# Side-chain changes at a nanobody interface with a HigA antidote protein

The starting design is a 126-residue nanobody (VHH) that sets all three CDR loops against a bacterial addiction module antidote protein of the HigA family. All structures and binding effects described here are predicted by computer, not measured.

Target sequence: MAKLLKNPHPGEILQEEFLEPLGLSQNALAQAIGVPANRINEIIRGRRGITADTDLRLARFFALSEGYWLRLQNVYDMMEARREVGKAIGKIKPFSASGSAADPPSAPAGRRLYA

Starting design: QVQLVESGGGLVQAGGSLRLSCAVSGRTVVLLAVGWFRQAPGKEREFVAGINFLEDTTYVADSAKGRFTISRDNAKNSVYLQMDSLKPEDTALYYCAAKDLLLDRDGYLDGDADYWGQGTQVTVSS

Computed backbone of the complex, before any changes:
């Protein structure tokens, strides 16, 4: 039976993929983006999620697209939620609109993975 | 270093089934959008099926709809393509490809894949 692989919290990614390779401390980051150091610490420790406010500050500082951190947070949150409530979700019957068939989404174009 | 390694190809009779595997190393598959592509001799490479970063968002090409199912197994860090009711026209070299969420610095997730496997041959005889 296979175990779930670790679902990395955005704080782990911030620490391992950004702060450590760049030699930046949590305090230096917090000062640079104008937030309390405790916020950065709690994010790194996995005790606090990344909000839109924090995403905008981090994306600006690291020259990333707005929403970069929110996308990582969304993946984390969805995977954690599935592990916790996945069986209950499977019991929910999808809504069926008015008997008309909805067109399914089109497959992505040839070399793209999704629309 | 991220690597994708396909397996599970082979020779199968029409109407049969195969399960292709894409084993991922160097990145947790949770952070990847993964897709299968195929190329028959003399034809352009075409999309077969894909699964987004969120497991419930999948896409299957019209030619494979109802016959092929893509899934992700986070514990094995792998993605699978279950191919049922195979037809001779499914004969092709099948590639696993992935888009990495960590590499998407510009916010466009609809670009070309960041990683490609070397492919696994599927041959369907009549």
């Amino acid at each position: 039976m296979a175990k779930l692989l670790k679902n990395p919290h955005p704080g782990e990614i911030l620490q391992e993929e950004f702060l450590e390779p760049l030699g930046l401390s949590q305090n230096a980051l917090a000062q640079a983006i104008g937030v309390p150091a405790n916020r950065i610490n709690e994010i790194i420790r996995g005790r606090r999620g990344i909000t839109a406010d924090t995403d905008l500050r981090l994306a600006r500082f690291f020259a990333l697209s707005e929403g970069y951190w929110l996308r990582l947070q969304n993946v984390y949150d969805m995977m954690e939620a599935r592990r916790e409530v996945g069986k209950a979700i499977g019991k929910i019957k999808p809504f069926s609109a008015s008997g008309s068939a909805a067109d399914p989404p089109s497959a992505p174009a040839g070399r793209r993975l999704y629309a | 270093q991220v690597q994708l390694v396909e397996s599970g190809g082979g020779l199968v009779q029409a109407g049969g089934s195969l399960r292709l595997s894409c084993a991922v190393s160097g990145r947790t598959v949770v952070l990847l959008a993964v897709g299968w592509f195929r190329q028959a001799p003399g034809k352009e490479r075409e999309f077969v099926a894909g699964i987004n970063f969120l497991e419930d968002t999948t896409y299957v090409a019209d030619s494979a709809k109802g016959r092929f199912t893509i899934s992700r197994d986070n514990a094995k860090n792998s993605v699978y393509l279950q191919m049922d009711s195979l037809k001779p026209e499914d004969t092709a070299l099948y590639y696993c490809a992935a888009k990495d969420l960590l590499l998407d610095r510009d916010g466009y997730l609809d670009g070309d894949a960041d990683y490609w496997g070397q492919g696994t041959q599927v041959t369907v005889s009549s």

Numbering is sequential along each chain, not by an antibody scheme. In CDR1, Thr28 and Leu31 rest on target Pro8. In CDR2, Phe53 lies against target Tyr114, Leu54 covers target Val75 and Met78, and Asp56 forms a salt bridge with target Arg82. In CDR3, Leu102 meets target Ile13, Glu17 and Leu72, while Asp110 pairs with target Arg112.

Each round alters the incumbent, the best nanobody so far, and is compared with it.

## 1. Phe53→Arg and Asp56→Gly

Together, Phe53→Arg and Asp56→Gly in CDR2 are expected to reduce affinity sharply. The variant has no reliable placement on the target. It gives up both the ring that lay on target Tyr114 and the acid that paired with target Arg82, so neither change can be singled out.

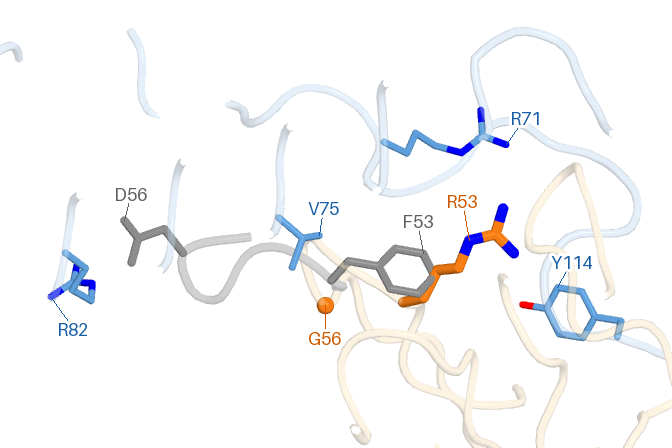
Phe53→Arg and Asp56→Gly with target Arg71, Val75, Arg82 and Tyr114; old side chains are gray, new ones orange and target residues blue. In every panel, a dashed line is a polar contact in that particular model; the text goes by what most predictions agree on, which may be fewer bonds.

## 2. Leu54→Trp and Asp110→Gln

With Leu54→Trp in CDR2 and Asp110→Gln in CDR3, computed binding goes up. Trp54 covers the same target residues as leucine, Val75 and Met78, and its broad ring plausibly suits this nonpolar helix surface. Gln110 gives up the salt bridge to target Arg112 and finds no lasting partner. This round cannot separate their effects, and both changes are carried forward.

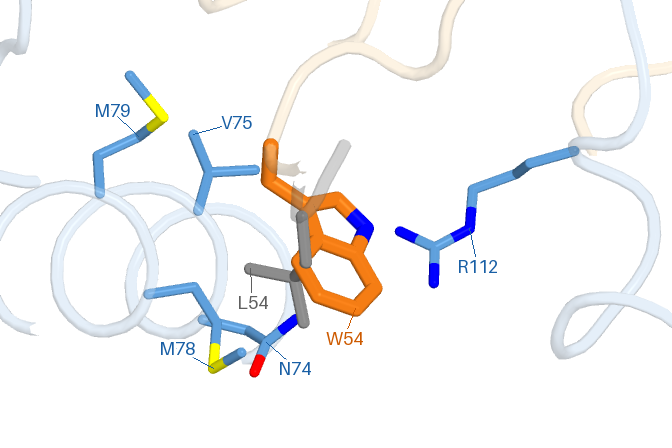
Leu54→Trp with target Asn74, Val75, Met78 and Met79.

## 3. Val30→Ile

Val30→Ile in CDR1 makes the nanobody less likely to bind, by the model. Both side chains touch target Met79, but the variant loses contact between Trp54 and target Met78 and between Tyr59 and target Pro108. The extra carbon may disturb the fit elsewhere.

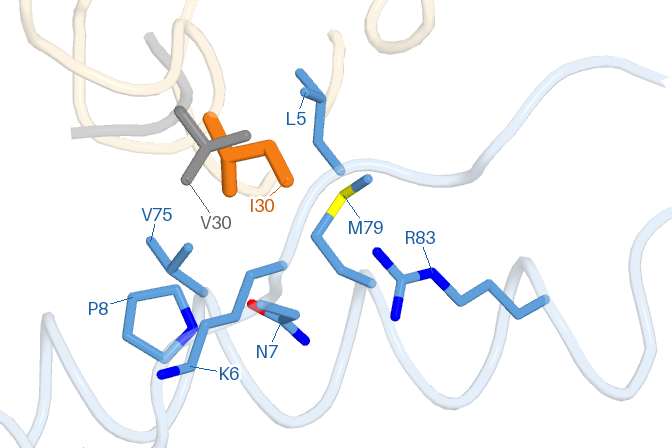
Val30→Ile with target Leu5, Pro8, Val75 and Met79.

## 4. Phe53→Trp

Computed binding falls steeply with Phe53→Trp. The incumbent's Phe53 now sits against target Val75, whereas the variant yields no dependable complex. Aromatic character is apparently not enough, and the larger ring may not fit.

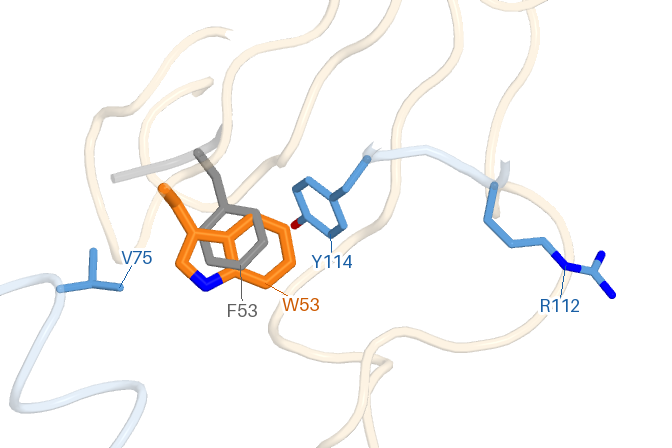
Phe53→Trp with target Val75, Arg112 and Tyr114.

## 5. Trp54→Leu

Trp54→Leu is expected to reduce affinity greatly. The model can no longer settle on a binding arrangement once the indole leaves target Val75 and Met78. Because Gln110 is still present, this isolates the value of Trp54 and suggests that it drove the gain in round 2.

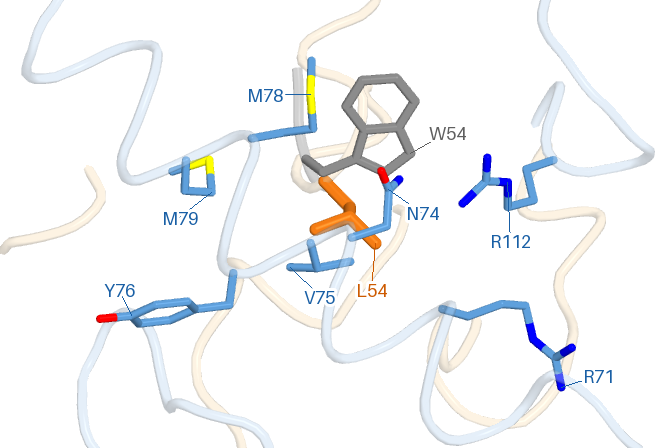
Trp54→Leu, with the variant laid onto the earlier pose, beside target Asn74, Val75, Met78 and Met79.

## 6. Asp56→Trp

Asp56→Trp leaves computed binding about level. The salt bridge to target Arg82 gives way to nonpolar contact with target Met78. Either the two are of similar worth or the position contributes little, and the incumbent keeps Asp56.

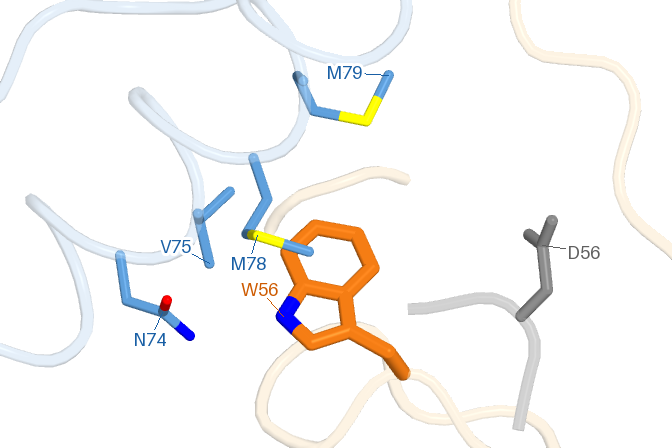
Asp56→Trp, with the old binder laid onto the new pose, beside target Val75, Met78 and Met79.

## 7. Thr28→Trp

Thr28→Trp in CDR1 is expected to enhance affinity greatly. Threonine touched target Lys6 and Pro8 and hydrogen-bonded to the Lys6 backbone. Tryptophan still touches both, extends to target Glu12 and Glu16, and hydrogen-bonds to target Glu17. The indole probably suits this site because it offers both a broad face for packing and an NH for a carboxylate.

The nanobody also shifts. Arg27 gains a salt bridge with target Glu16 and Val30 reaches target Leu5 and Pro8, while some contacts lapse, including that of Trp54 with target Met78. The variant becomes the incumbent.

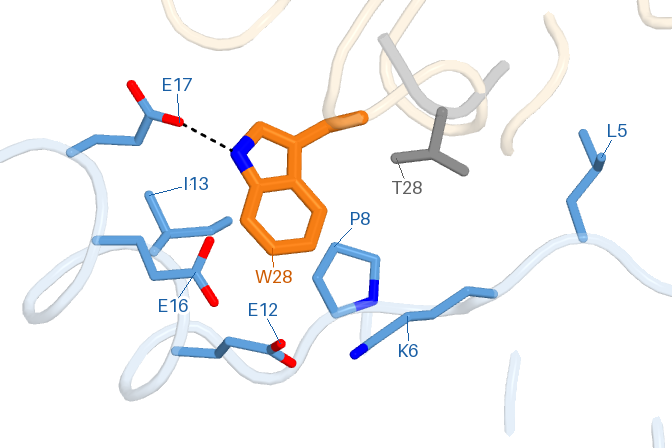
Thr28→Trp with target Lys6, Pro8, Glu12, Glu16 and Glu17.

## 8. Leu102→Tyr

After Leu102→Tyr in CDR3, the nanobody is far less likely to bind, by the model. Tyrosine keeps the contacts with target Ile13 and Glu17 and the backbone hydrogen bond to target Tyr68. It adds a hydrogen bond to Glu17 but loses target Leu72. Leucine may fit the nonpolar surface better, although the contacts, some gained elsewhere, do not explain so large a drop.

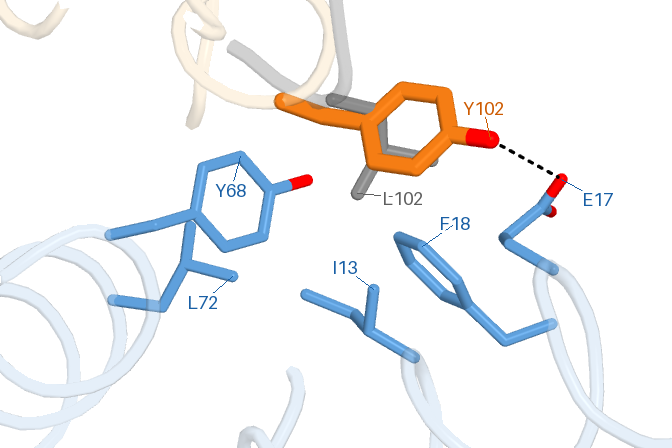
Leu102→Tyr with target Ile13, Glu17, Tyr68 and Leu72.

## 9. Val29→Ile and Val30→Pro

Combining Val29→Ile and Val30→Pro in CDR1 sends computed binding far down. Val29 only grazed target Leu5, while Val30 lay against target Leu5, Pro8 and Met79. The variant cannot be placed with confidence. Proline could distort the loop, but its effect is not separable from that of Ile29.

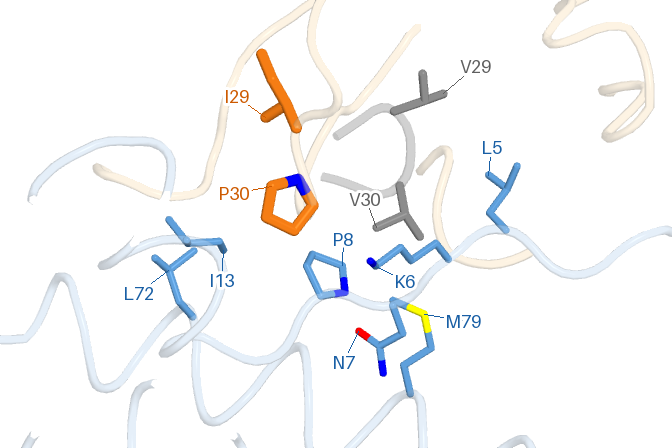
Val29→Ile and Val30→Pro, with the variant laid onto the earlier pose, beside target Leu5, Pro8 and Met79.

## 10. Trp28→Tyr and Val30→Leu

Trp28→Tyr with Val30→Leu is expected to leave affinity much the same. Tyr28 covers a similar patch and hydrogen-bonds to target Glu12 instead of Glu17, while Arg27 gains a salt bridge to target Glu17. Leu30 trades target Pro8 for Lys6 and Asn7. Another aromatic hydrogen-bond donor seems workable at position 28, though the changes could offset each other. Neither is kept.

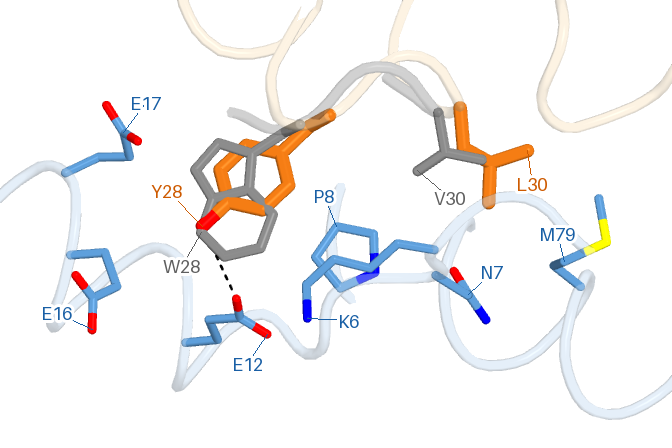
Trp28→Tyr and Val30→Leu with target Lys6, Pro8, Glu12, Glu17 and Met79.

## 11. Phe53→Lys

By the model, Phe53→Lys makes binding much less likely. Phe53, by now resting on target Leu5, is replaced by a lysine that pairs with target Glu17 as the nanobody shifts. Val30 loses target Leu5, Leu31 loses target Pro8, and framework Asn74 loses its hydrogen bond to the target Lys3 backbone. The new salt bridge apparently cannot make up for these losses.

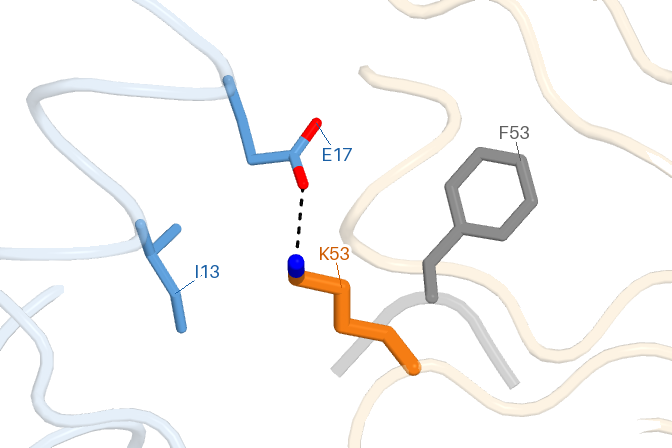
Phe53→Lys, with the old binder laid onto the new pose, beside target Ile13 and Glu17.

## 12. Trp28→Lys

A large drop in computed binding follows Trp28→Lys. Lysine might seem a match for target Glu12, Glu16 and Glu17, yet no credible complex emerges. A flexible cation probably cannot replace a ring that also covers target Lys6 and Pro8.

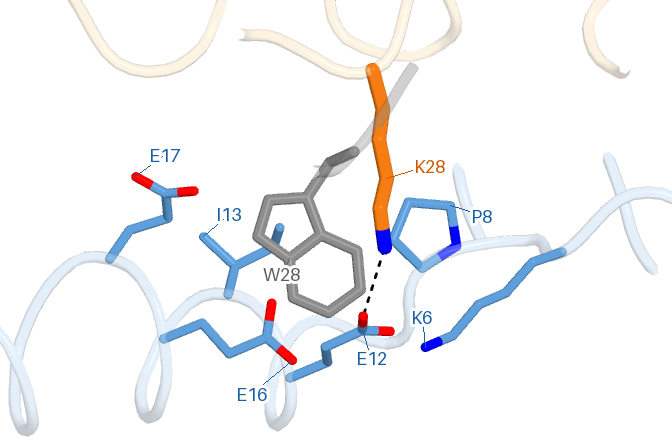
Trp28→Lys with target Lys6, Pro8, Glu12, Glu16 and Glu17.

## 13. Glu55→Gly

Glu55→Gly in CDR2 is expected to reduce affinity. Both residues only brush target Arg82, and Leu31 loses target Pro8. The contacts explain little, but removing an acid near arginine or loosening the loop could contribute.

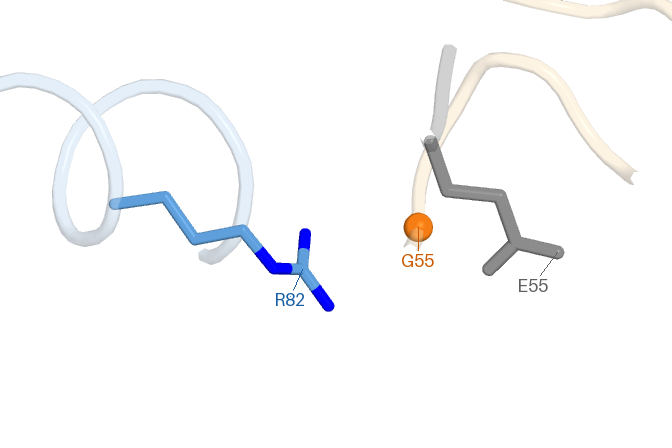
Glu55→Gly with target Arg82.

## 14. Asp104→Ser

Computed binding barely moves with Asp104→Ser in CDR3. Aspartate lay against target Leu64, Ser65 and Tyr68 and hydrogen-bonded to Ser65, whereas serine merely skims target Arg71 in a shifted pose. Those interactions therefore appear dispensable, though the incumbent retains Asp104.

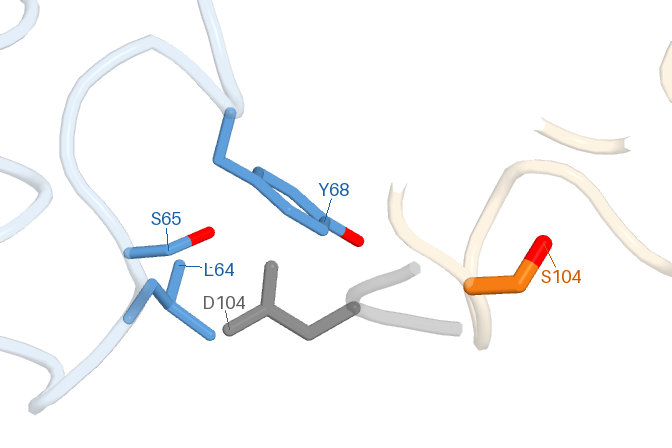
Asp104→Ser with target Leu64, Ser65 and Tyr68.

## 15. Phe53→Gly

With Phe53→Gly, the model rates the nanobody less likely to bind. Contact with target Leu5 disappears, and glycine only just reaches target Val75 in a different pose. Alongside the tryptophan and lysine results, this suggests a preference for a nonpolar ring of moderate size.

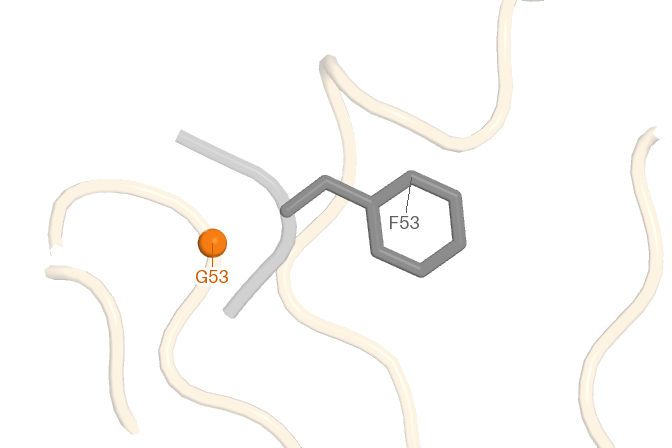
Phe53→Gly, with the old binder laid onto the new pose and no target residue close enough to draw.

## 16. Leu103→Tyr

Leu103→Tyr in CDR3 lowers computed binding. Leucine lightly touched target Tyr68 and Arg71, while tyrosine makes no consistent contact, and Leu31 loses target Pro8. These small differences do not clearly account for the decline.

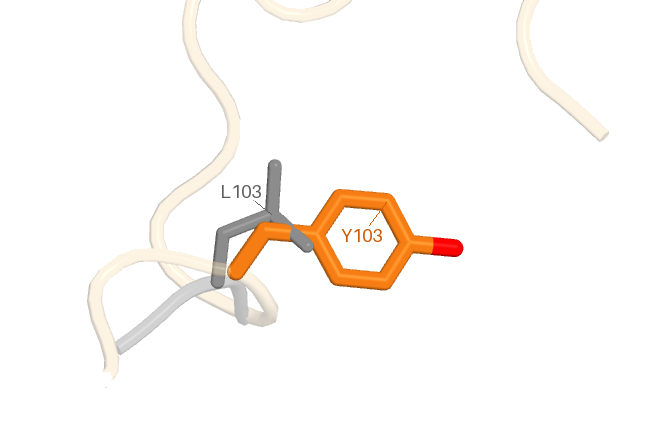
Leu103→Tyr, with no target residue close enough to draw.

## 17. Val30→Tyr

Val30→Tyr is expected to reduce affinity. Tyrosine keeps target Leu5 and Met79 but trades Pro8 for Lys6 and Asn7. Leu30 made the same trade in a pair of changes with no net effect, so that alone is not a sufficient explanation. Extra bulk here has brought no predicted benefit.

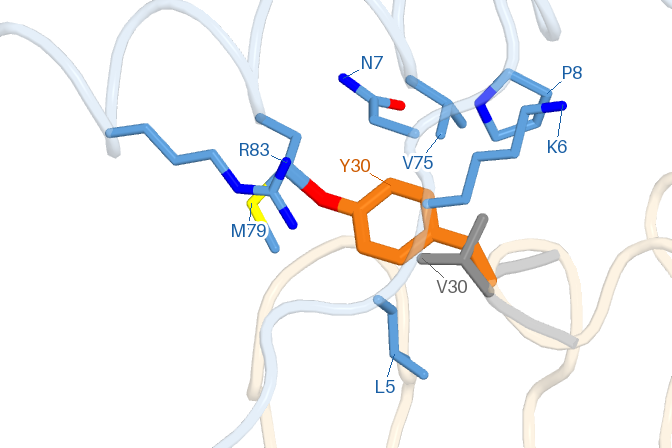
Val30→Tyr with target Leu5, Lys6, Asn7, Pro8 and Met79.

## 18. Arg105→Trp

Computed binding goes up with Arg105→Trp in CDR3. Arginine scarcely touched target Arg71, whereas Trp105 hydrogen-bonds to it through its own backbone. The nanobody shifts, with Val29 settling on target Leu5 and Leu31 leaving target Pro8. The ring has no evident packing partner, so the gain may reflect a repositioned loop or the removal of a positive charge near target Arg71. The change is kept.

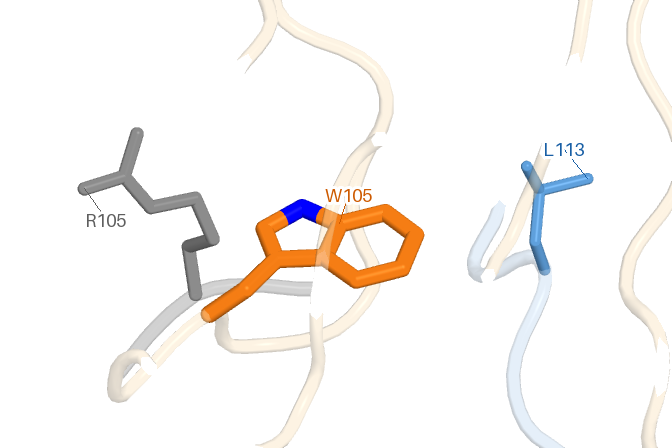
Arg105→Trp with target Leu113.

## The resulting design

The best design carries Thr28→Trp, Leu54→Trp, Arg105→Trp and Asp110→Gln. Its interface is modelled with confidence, and it is far more likely to bind than the starting design, by the model.

Final design: QVQLVESGGGLVQAGGSLRLSCAVSGRWVVLLAVGWFRQAPGKEREFVAGINFWEDTTYVADSAKGRFTISRDNAKNSVYLQMDSLKPEDTALYYCAAKDLLLDWDGYLQGDADYWGQGTQVTVSS

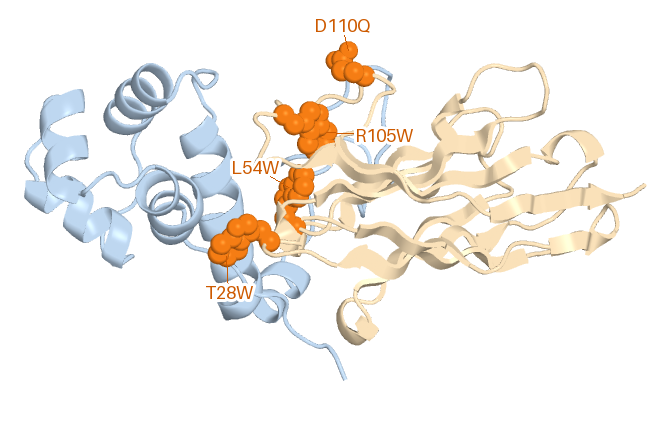
The final complex, with the target pale blue, the binder pale orange and side chains that differ from the start as orange spheres.

## What the predictions favor

The predictions most clearly favor a large aromatic hydrogen-bond donor at binder position 28, spanning target Lys6, Pro8 and the acidic patch of Glu12, Glu16 and Glu17. They also favor nonpolar packing: Trp54 on target Val75, Phe53 on target Leu5, a compact Val30 among target Leu5, Pro8 and Met79, and Leu102 beside target Glu17.

Around this core, binder Arg27 pairs with target Glu12 and Glu16, and binder Glu55 with target Arg82. Near target Arg71, tryptophan is preferred to arginine at binder position 105. Binder positions 56 and 104 each tolerate the substitution tried alone there.

The predictions argue against lysine in place of the rings at binder positions 28 and 53, against enlarging or removing Phe53, and against leucine at 54 or glycine at 55. They also disfavor isoleucine at 30 and tyrosine at 30, 102 or 103. On this target, a new salt bridge or hydrogen bond is not expected to help if it displaces well-fitted nonpolar packing.